# A nanobody against a cupin domain, mutation by mutation

How do you grip a surface made mostly of beta strands? Exposed backbone needs hydrogen-bond partners at the right angles, aromatic rings offer greasy patches, and acidic groups give up their water reluctantly. All three met at this site on our target, an (S)-ureidoglycine aminohydrolase cupin domain-containing protein from Petrosaviidae. Every structure and every change in binding here was computed, not measured.

The target sequence: MASPMVATPVQLRTSTGRLSFSSSSPPSAAPRRRFAAVRASAEAMATEKLGIRVERNPPESRLSELGVRQWPKWGCEKSKFPWTYSAKETCYLLQGKVKVYPEGHGEEFVEIAAGDLVVFPKGMSCTWDVAEAVDKHYNFE

The starting nanobody, numbered sequentially along its chain rather than by an antibody scheme: QLQLVESGGGLVQAGGSMRLSCAASRNIDPLWMGWHRQAPGKQRELVAKIGQTYTKYADSVKGRFTISRDNTKNTVYLQMNSLKVEDTAVYYCAAGSYSNSWDYWGQGTQVTVSS

The two are predicted to dock like this:
């Protein structure tokens, strides 16, 4: 794969309409005040916001299936910088806390942190605001 | 293993300019790259570092030095303008996966600024 020179600091959460991996019974039922079932559907609870897909705290079997732990590593200190994804990137944060501001969306952001499996689309420009130093595995497509 | 080879150092008059190059033996696209320097009797210090486009400079060189990279040539540059005698040092190229730690180092190139 001839990825461009993009070494990424990278994140996602969608809050609306992006329930493509709906994991549970319809959330409109009264039992939605019950919290016990949320973890059983964590993989299906992957969310997408501002074009960034976030799967929070996937199980180790999921990481092993994807080969995450064999992916190269990247990290950065607390900082703030622009970034452009010239290739689709999937990453898994071992450490970090970052607000990602996609270009063209004002002050809207997706926050990612340790334990998140995140997918960034090819072509996105954004600003990374790194509140806690990042250590992650990453893979370009 | 990544090898880094600096070039472009030498003697220059104060107020002059010089460009250092650092050739890498393999793809540097995902790496943080940096220039450090060590003057006689002093500790090695970061001069400049660069990620994809993000740059950071030591205060003593800000506005005078520019770091850049050409990933198609696996090369990093340091353009040094308005050189001062205190810029005299051995300059080292370095690389790492993290923005604040350096796993690979070159052998260094001497820069001497005479008044």
């Amino acid at each position: 794969m001839a990825s461009p020179m993009v070494a990424t600091p990278v994140q996602l959460r969608t809050s609306t309409g992006r329930l493509s991996f709906s994991s549970s019974s319809p959330p409109s039922a009264a039992p939605r005040r019950r919290f016990a079932a949320v973890r059983a559907s964590a993989e299906a609870m992957a969310t997408e916001k501002l074009g960034i897909r976030v799967e929070r705290n996937p199980p180790e079997s999921r990481l092993s299936e994807l080969g995450v732990r064999q992916w190269p590593k990247w990290g950065c200190e607390k900082s703030k910088f622009p970034w452009t994804y010239s290739a689709k990137e999937t990453c898994y944060l071992l450490q970090g806390k970052v607000k990602v501001y996609p270009e063209g969306h004002g002050e809207e952001f997706v926050e990612i942190a340790a334990g998140d499996l995140v997918v960034f689309p090819k072509g996105m420009s954004c600003t990374w605001d790194v509140a806690e130093a990042v250590d992650k595995h990453y893979n370009f497509e | 293993q990544l090898q880094l080879v600096e070039s472009g150092g030498g003697l220059v008059q104060a107020g002059g300019s010089m460009r250092l190059s650092c050739a890498a033996s393999r793809n540097i696209d995902p790496l943080w790259m940096g220039w450090h320097r060590q003057a006689p009797g002093k500790q090695r210090e970061l001069v400049a570092k660069i990620g994809q486009t993000y740059t950071k400079y030591a205060d003593s060189v800000k506005g005078r030095f520019t770091i850049s990279r050409d990933n198609t040539k696996n090369t990093v540059y340091l353009q040094m303008n308005s050189l001062k005698v205190e810029d005299t040092a051995v300059y080292y190229c370095a690389a790492g996966s993290y923005s604040n730690s350096w796993d690979y180092w070159g052998q260094g190139t001497q820069v001497t600024v005479s008044s």

In the starting model, the binder's Trp32 in CDR1 and residues 97 to 99 in CDR3 gathered around the target strand running from Lys73 to Cys76. From CDR2, Gln52 and Tyr54 met the target's Trp83 and Phe81, respectively, while Lys49 and Lys56 formed salt bridges with its Glu77.

## Trial 1: Valine in place of Asp29, isoleucine in place of Trp32

When these two CDR1 mutations went into the binder, predicted affinity fell far below that of the start. Asp29 had no steady contact, but Trp32 had rested against target Trp74 and Cys76 and hydrogen-bonded to the Gly75 backbone. The variant could not be placed reliably on the target. Losing the indole was a plausible cause, though the two mutations were not separated.

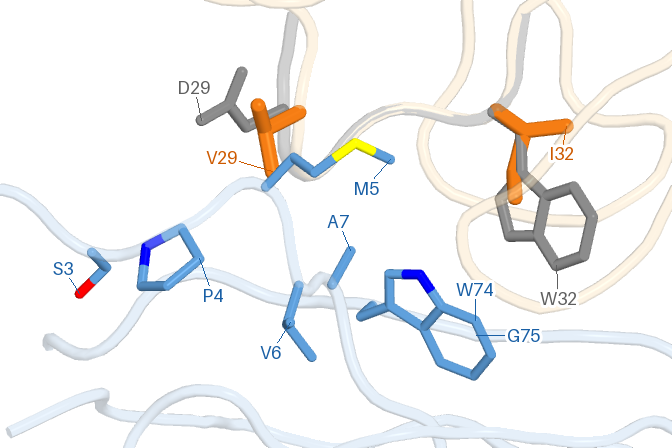
Isoleucine in place of Trp32 and valine in place of Asp29, laid onto the earlier pose, with old side chains gray, new ones orange and target residues, including Trp74 and Gly75, blue. Dashes in these pictures mark polar contacts in a single prediction; the discussion ignores those that don't recur across predictions.

## Trial 2: Phenylalanine in place of Trp32, arginine in place of Tyr98

This variant was expected to bind far more weakly than the starting design. Tyr98 had lain across target Lys73, Trp74 and Gly75 and hydrogen-bonded to Asp135. Arginine can pair with aspartate, but with Trp32 also replaced, no trustworthy arrangement emerged. The starting design stayed.

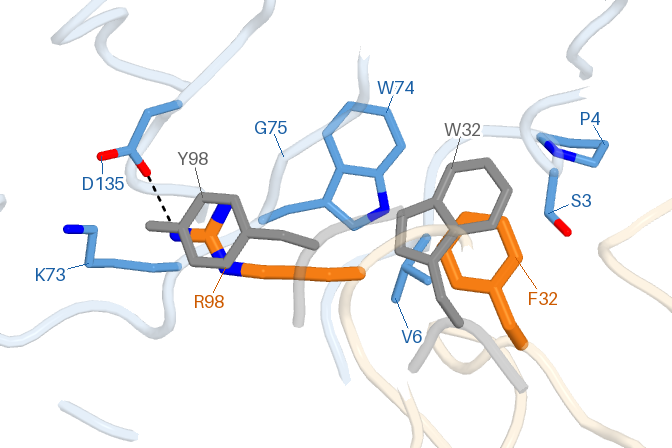
Arginine in place of Tyr98 and phenylalanine in place of Trp32, with target Lys73, Trp74, Gly75 and Asp135.

## Trial 3: Leucine in place of Gly51, glycine in place of Tyr98

Modelled binding after these mutations was better than that of the start, making this the best design so far. In CDR2, where Gly51 had made no lasting contact, leucine reached the target's aromatic Trp74, Phe81 and Trp83. Gly98 only brushed target Gly75. The binder also shifted, bringing its Pro30 to target Trp74 and Phe140 and its Asn100 to target Glu77. Together, the gains apparently outweighed the lost tyrosine contacts.

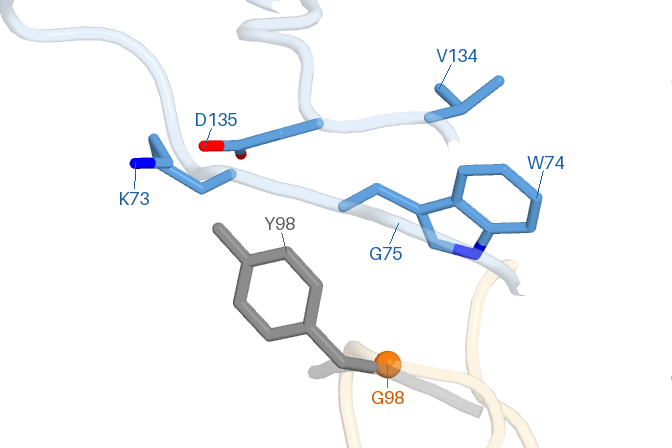
Glycine in place of Tyr98, with target Lys73, Trp74, Gly75 and Asp135.

## Trial 4: Phenylalanine in place of Trp32

On its own, this mutation was a predicted setback against the best design so far. Phenylalanine still touched target Trp74 and Cys76 but, lacking the indole NH, lost the hydrogen bond to Gly75. The binder's Lys49 also lost its salt bridge, and its Leu51 left target Trp74. An aromatic ring alone seemed insufficient.

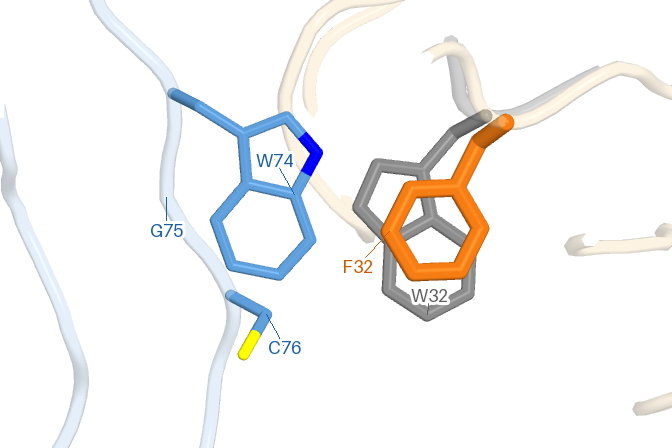
Phenylalanine in place of Trp32, with target Trp74, Gly75 and Cys76.

## Trial 5: Aspartate in place of Pro30

With aspartate at this CDR1 position, computed affinity fell. Like proline, it made a backbone hydrogen bond to target Trp74 and lay against Tyr138 and Phe140, and it even added a hydrogen bond to Tyr138. Perhaps stripping water from a charge beside those rings cost more than the bond repaid.

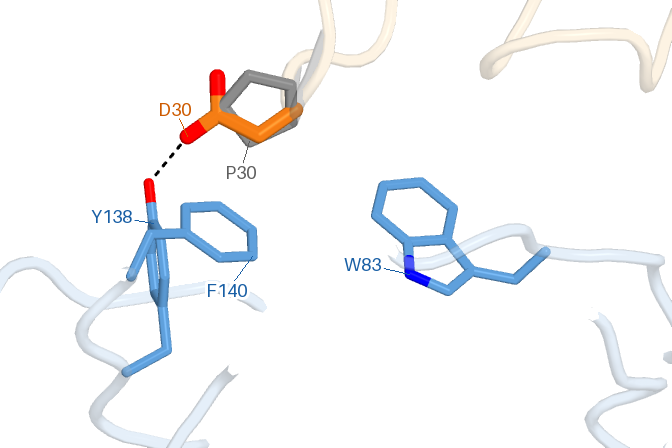
Aspartate in place of Pro30, with target Trp83, Tyr138 and Phe140.

## Trial 6: Phenylalanine in place of Ser97

This CDR3 variant was predicted to bind more weakly than the best design so far. The backbone hydrogen bond with target Gly75 survived, but the ring found no steady partner and the binder moved. The added bulk may have disturbed the fit.

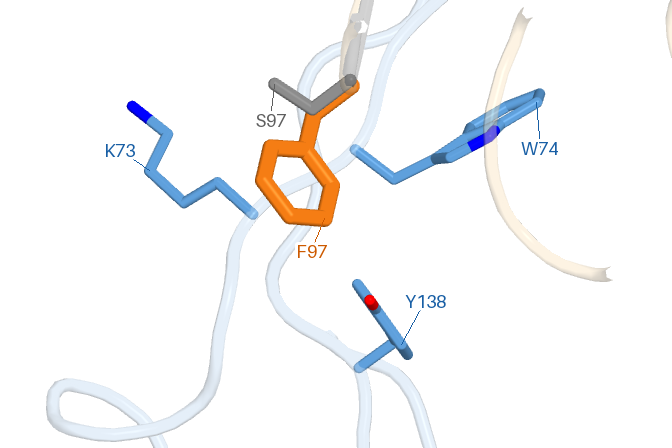
Phenylalanine in place of Ser97, with target Lys73, Trp74 and Tyr138.

## Trial 7: Tyrosine in place of Gly98

Computed binding after this reversal was better than that of the best design so far, and tyrosine was kept. Where glycine had grazed target Gly75, the ring covered Trp74 and Gly75 and regained the hydrogen bond to Asp135. The binder now differed from the start only by Leu51, so the earlier gain could be credited to leucine.

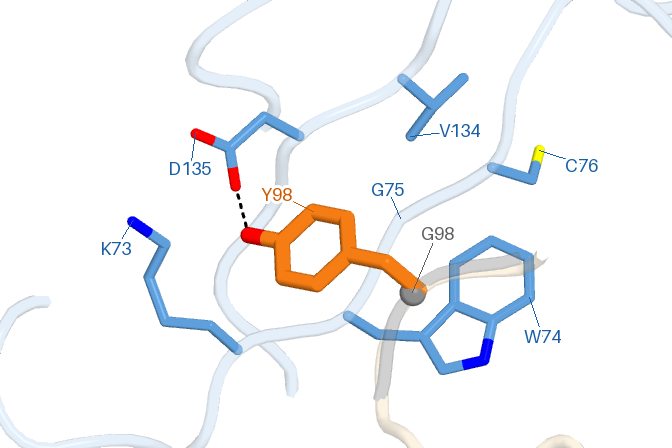
Tyrosine in place of Gly98, with target Trp74, Gly75 and Asp135.

## Trial 8: Valine in place of Tyr98, arginine in place of Ser99

This pair was, by prediction, a large setback. Valine gave up target Trp74 and Asp135 and scarcely reached Gly75. Arginine kept serine's contacts with target Gly75 and Cys76 but lost its hydrogen bond to the Glu77 backbone. The binder shifted, and its Trp32 parted from target Trp74. Either mutation could have contributed.

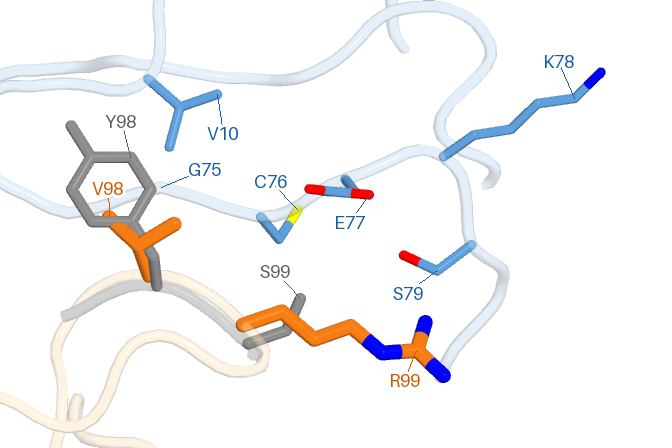
Arginine in place of Ser99 and valine in place of Tyr98, with the old binder laid onto the new pose near target Gly75, Cys76 and Glu77.

## Trial 9: Valine in place of Tyr54

When valine went into this CDR2 position, predicted affinity fell sharply. It touched target Phe81 and Pro82, just as tyrosine had. The losses lay elsewhere: binder Trp32 left target Trp74, and binder Ser99 left target Gly75 and Cys76. The larger ring may have braced the whole interface.

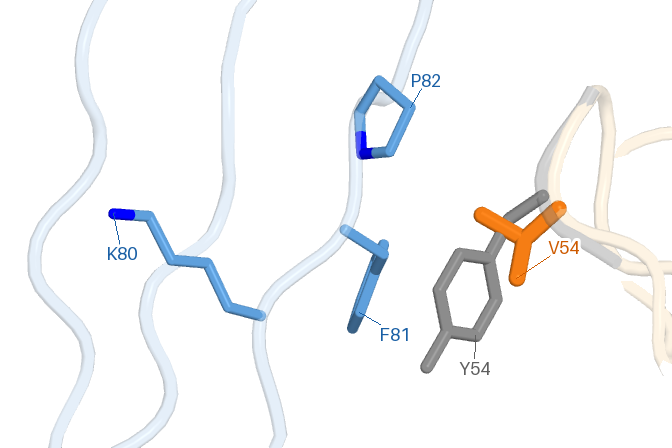
Valine in place of Tyr54, with target Lys80, Phe81 and Pro82.

## Trial 10: Isoleucine in place of Pro30, proline in place of Ser97

This variant was expected to bind more strongly than the best design so far, and both mutations were carried forward. Ile30 kept the old contacts and added target Trp83, a suitable neighbour for a nonpolar side chain. Pro97 held the backbone bond with target Gly75, exchanging serine's hydrogen bond to the Lys73 backbone for contact with Trp74. Better coverage of the aromatic surface probably helped, but neither mutation could claim the credit alone.

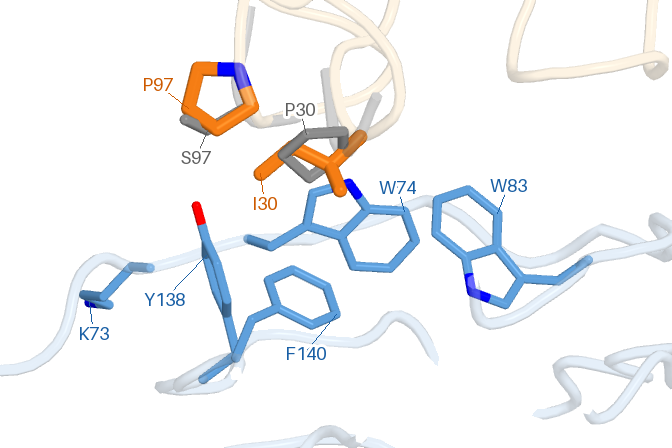
Isoleucine in place of Pro30 and proline in place of Ser97, with target Lys73, Trp74, Trp83, Tyr138 and Phe140.

## Trial 11: Valine in place of Leu51

Modelled binding after this mutation surpassed that of the best design so far, so valine stayed. Leucine had touched target Trp74, Phe81 and Trp83, whereas valine reached only Trp83. Binder Pro97 also lost touch with target Trp74. The contacts did not explain this gain.

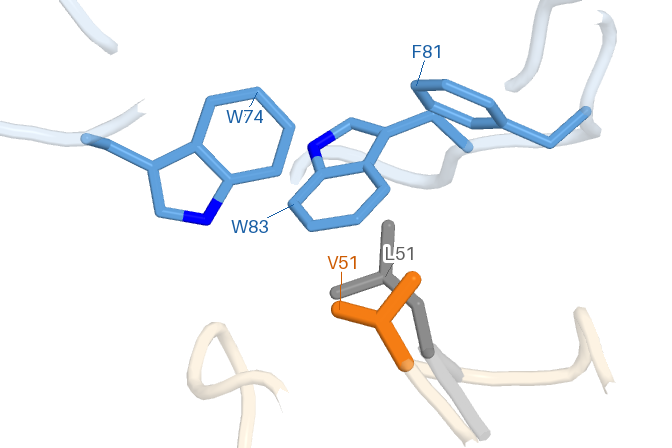
Valine in place of Leu51, with target Trp74, Phe81 and Trp83.

## Trial 12: Tyrosine in place of both Gln52 and Ser99

The two tyrosines were a major predicted setback. Tyr52 stayed against target Trp83 but lost glutamine's hydrogen bond to the Thr84 backbone. Tyr99 touched target Cys76, Glu77 and Ala133 but lost the bonds to the Gly75 and Glu77 backbones. Although binder Tyr54 gained a contact, its Ile30, Trp32 and Val51 all lost packing. New surface contact seemed a poor trade for that fit.

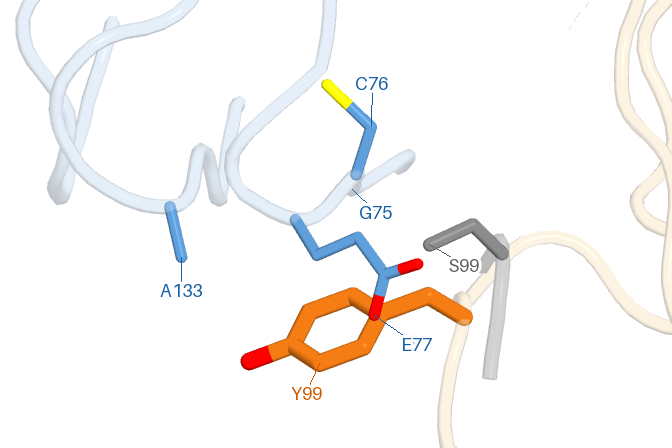
Tyrosine in place of Ser99, with target Gly75, Cys76, Glu77 and Ala133.

## Trial 13: Tyrosine in place of Trp32

With tyrosine here, computed affinity dropped steeply. It preserved the contact with target Trp74 and the hydrogen bond to Gly75, but no longer reached Cys76. Binder Ser99 also lost its backbone bond with target Gly75. Since phenylalanine had fallen short too, this position appeared to need the indole's shape and donor together.

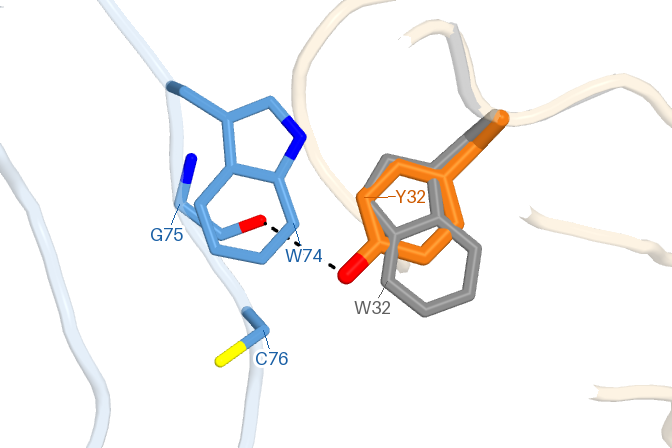
Tyrosine in place of Trp32, with the old binder laid onto the new pose near target Trp74, Gly75 and Cys76.

## Trial 14: Aspartate in place of Tyr98

This variant was predicted to show weaker binding than the best design so far. Aspartate retained target Gly75 but lost Lys73, Trp74 and Asp135, whose like charge may have repelled it. A regained salt bridge between binder Lys56 and target Glu77 did not make up the difference.

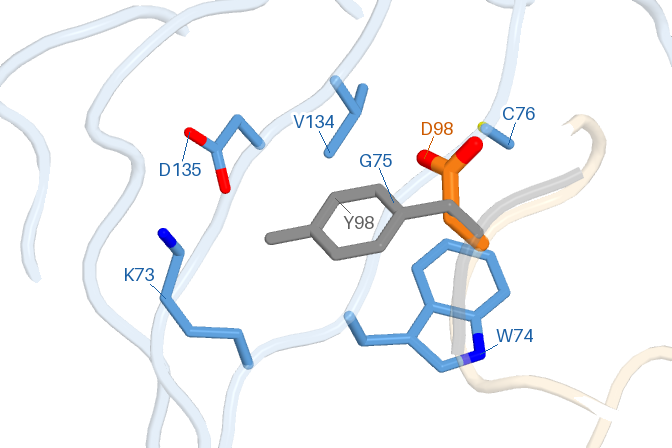
Aspartate in place of Tyr98, with target Lys73, Trp74, Gly75 and Asp135.

## Trial 15: Phenylalanine in place of Gln52, valine in place of Thr53

These CDR2 mutations were a severe setback in the predictions. Phe52 kept target Trp83 but lost the hydrogen bond to Thr84, while position 53 only skimmed target Pro82, before and after. The binder moved, pulling its Ile30 and Val51 off target Trp83 and breaking the backbone bond between its Ser99 and target Gly75. Glutamine may have anchored the pose, though it was never replaced alone.

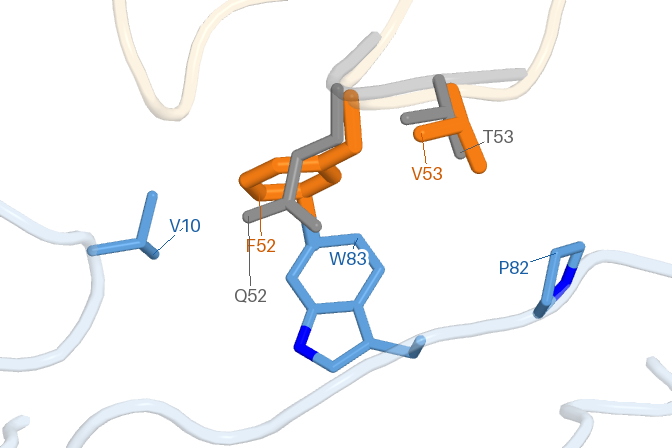
Phenylalanine in place of Gln52 and valine in place of Thr53, with the old binder laid onto the new pose near target Pro82 and Trp83.

## What this target asked of a binder

The overall best design came from trial 11, with isoleucine in place of Pro30, valine in place of Gly51 and proline in place of Ser97. Its interface was modelled with confidence, and its predicted binding was far better than at the start.

Its sequence: QLQLVESGGGLVQAGGSMRLSCAASRNIDILWMGWHRQAPGKQRELVAKIVQTYTKYADSVKGRFTISRDNTKNTVYLQMNSLKVEDTAVYYCAAGPYSNSWDYWGQGTQVTVSS

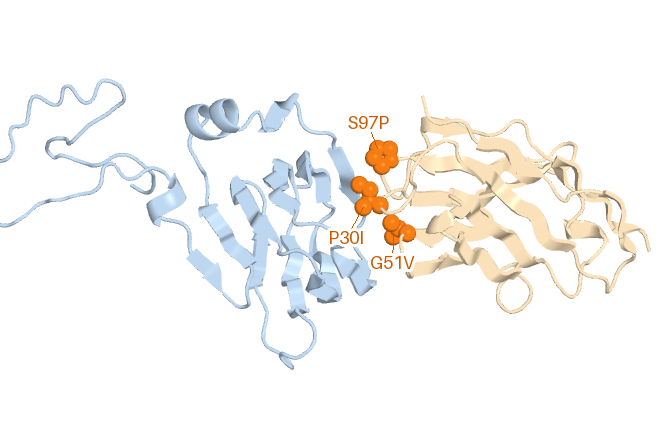
The whole complex, with the target pale blue, the binder pale orange and the changed side chains, Ile30, Val51 and Pro97, as orange spheres.

So what did the predictions favor? Around the target's Trp74 and Gly75, they favored the binder's Trp32 and Tyr98, rings that both packed and hydrogen-bonded, alongside backbone bonds from Pro97 and a small Ser99. Against the target's other aromatic rings, they favored aliphatic side chains at binder positions 30 and 51, with valine ahead of leucine at 51, and tyrosine at 54. The binder's polar residues completed the fit, with Gln52 bonding to the target's Thr84 backbone, and Lys49 and Asn100 to the target's Glu77.

The predictions argued against replacing the binder's Trp32, shrinking Tyr54 or Tyr98, and putting aspartate at 30 or 98 or phenylalanine at 97. They also disfavored aromatic rings at 52 and bulky residues at 99, although that evidence came only from paired mutations.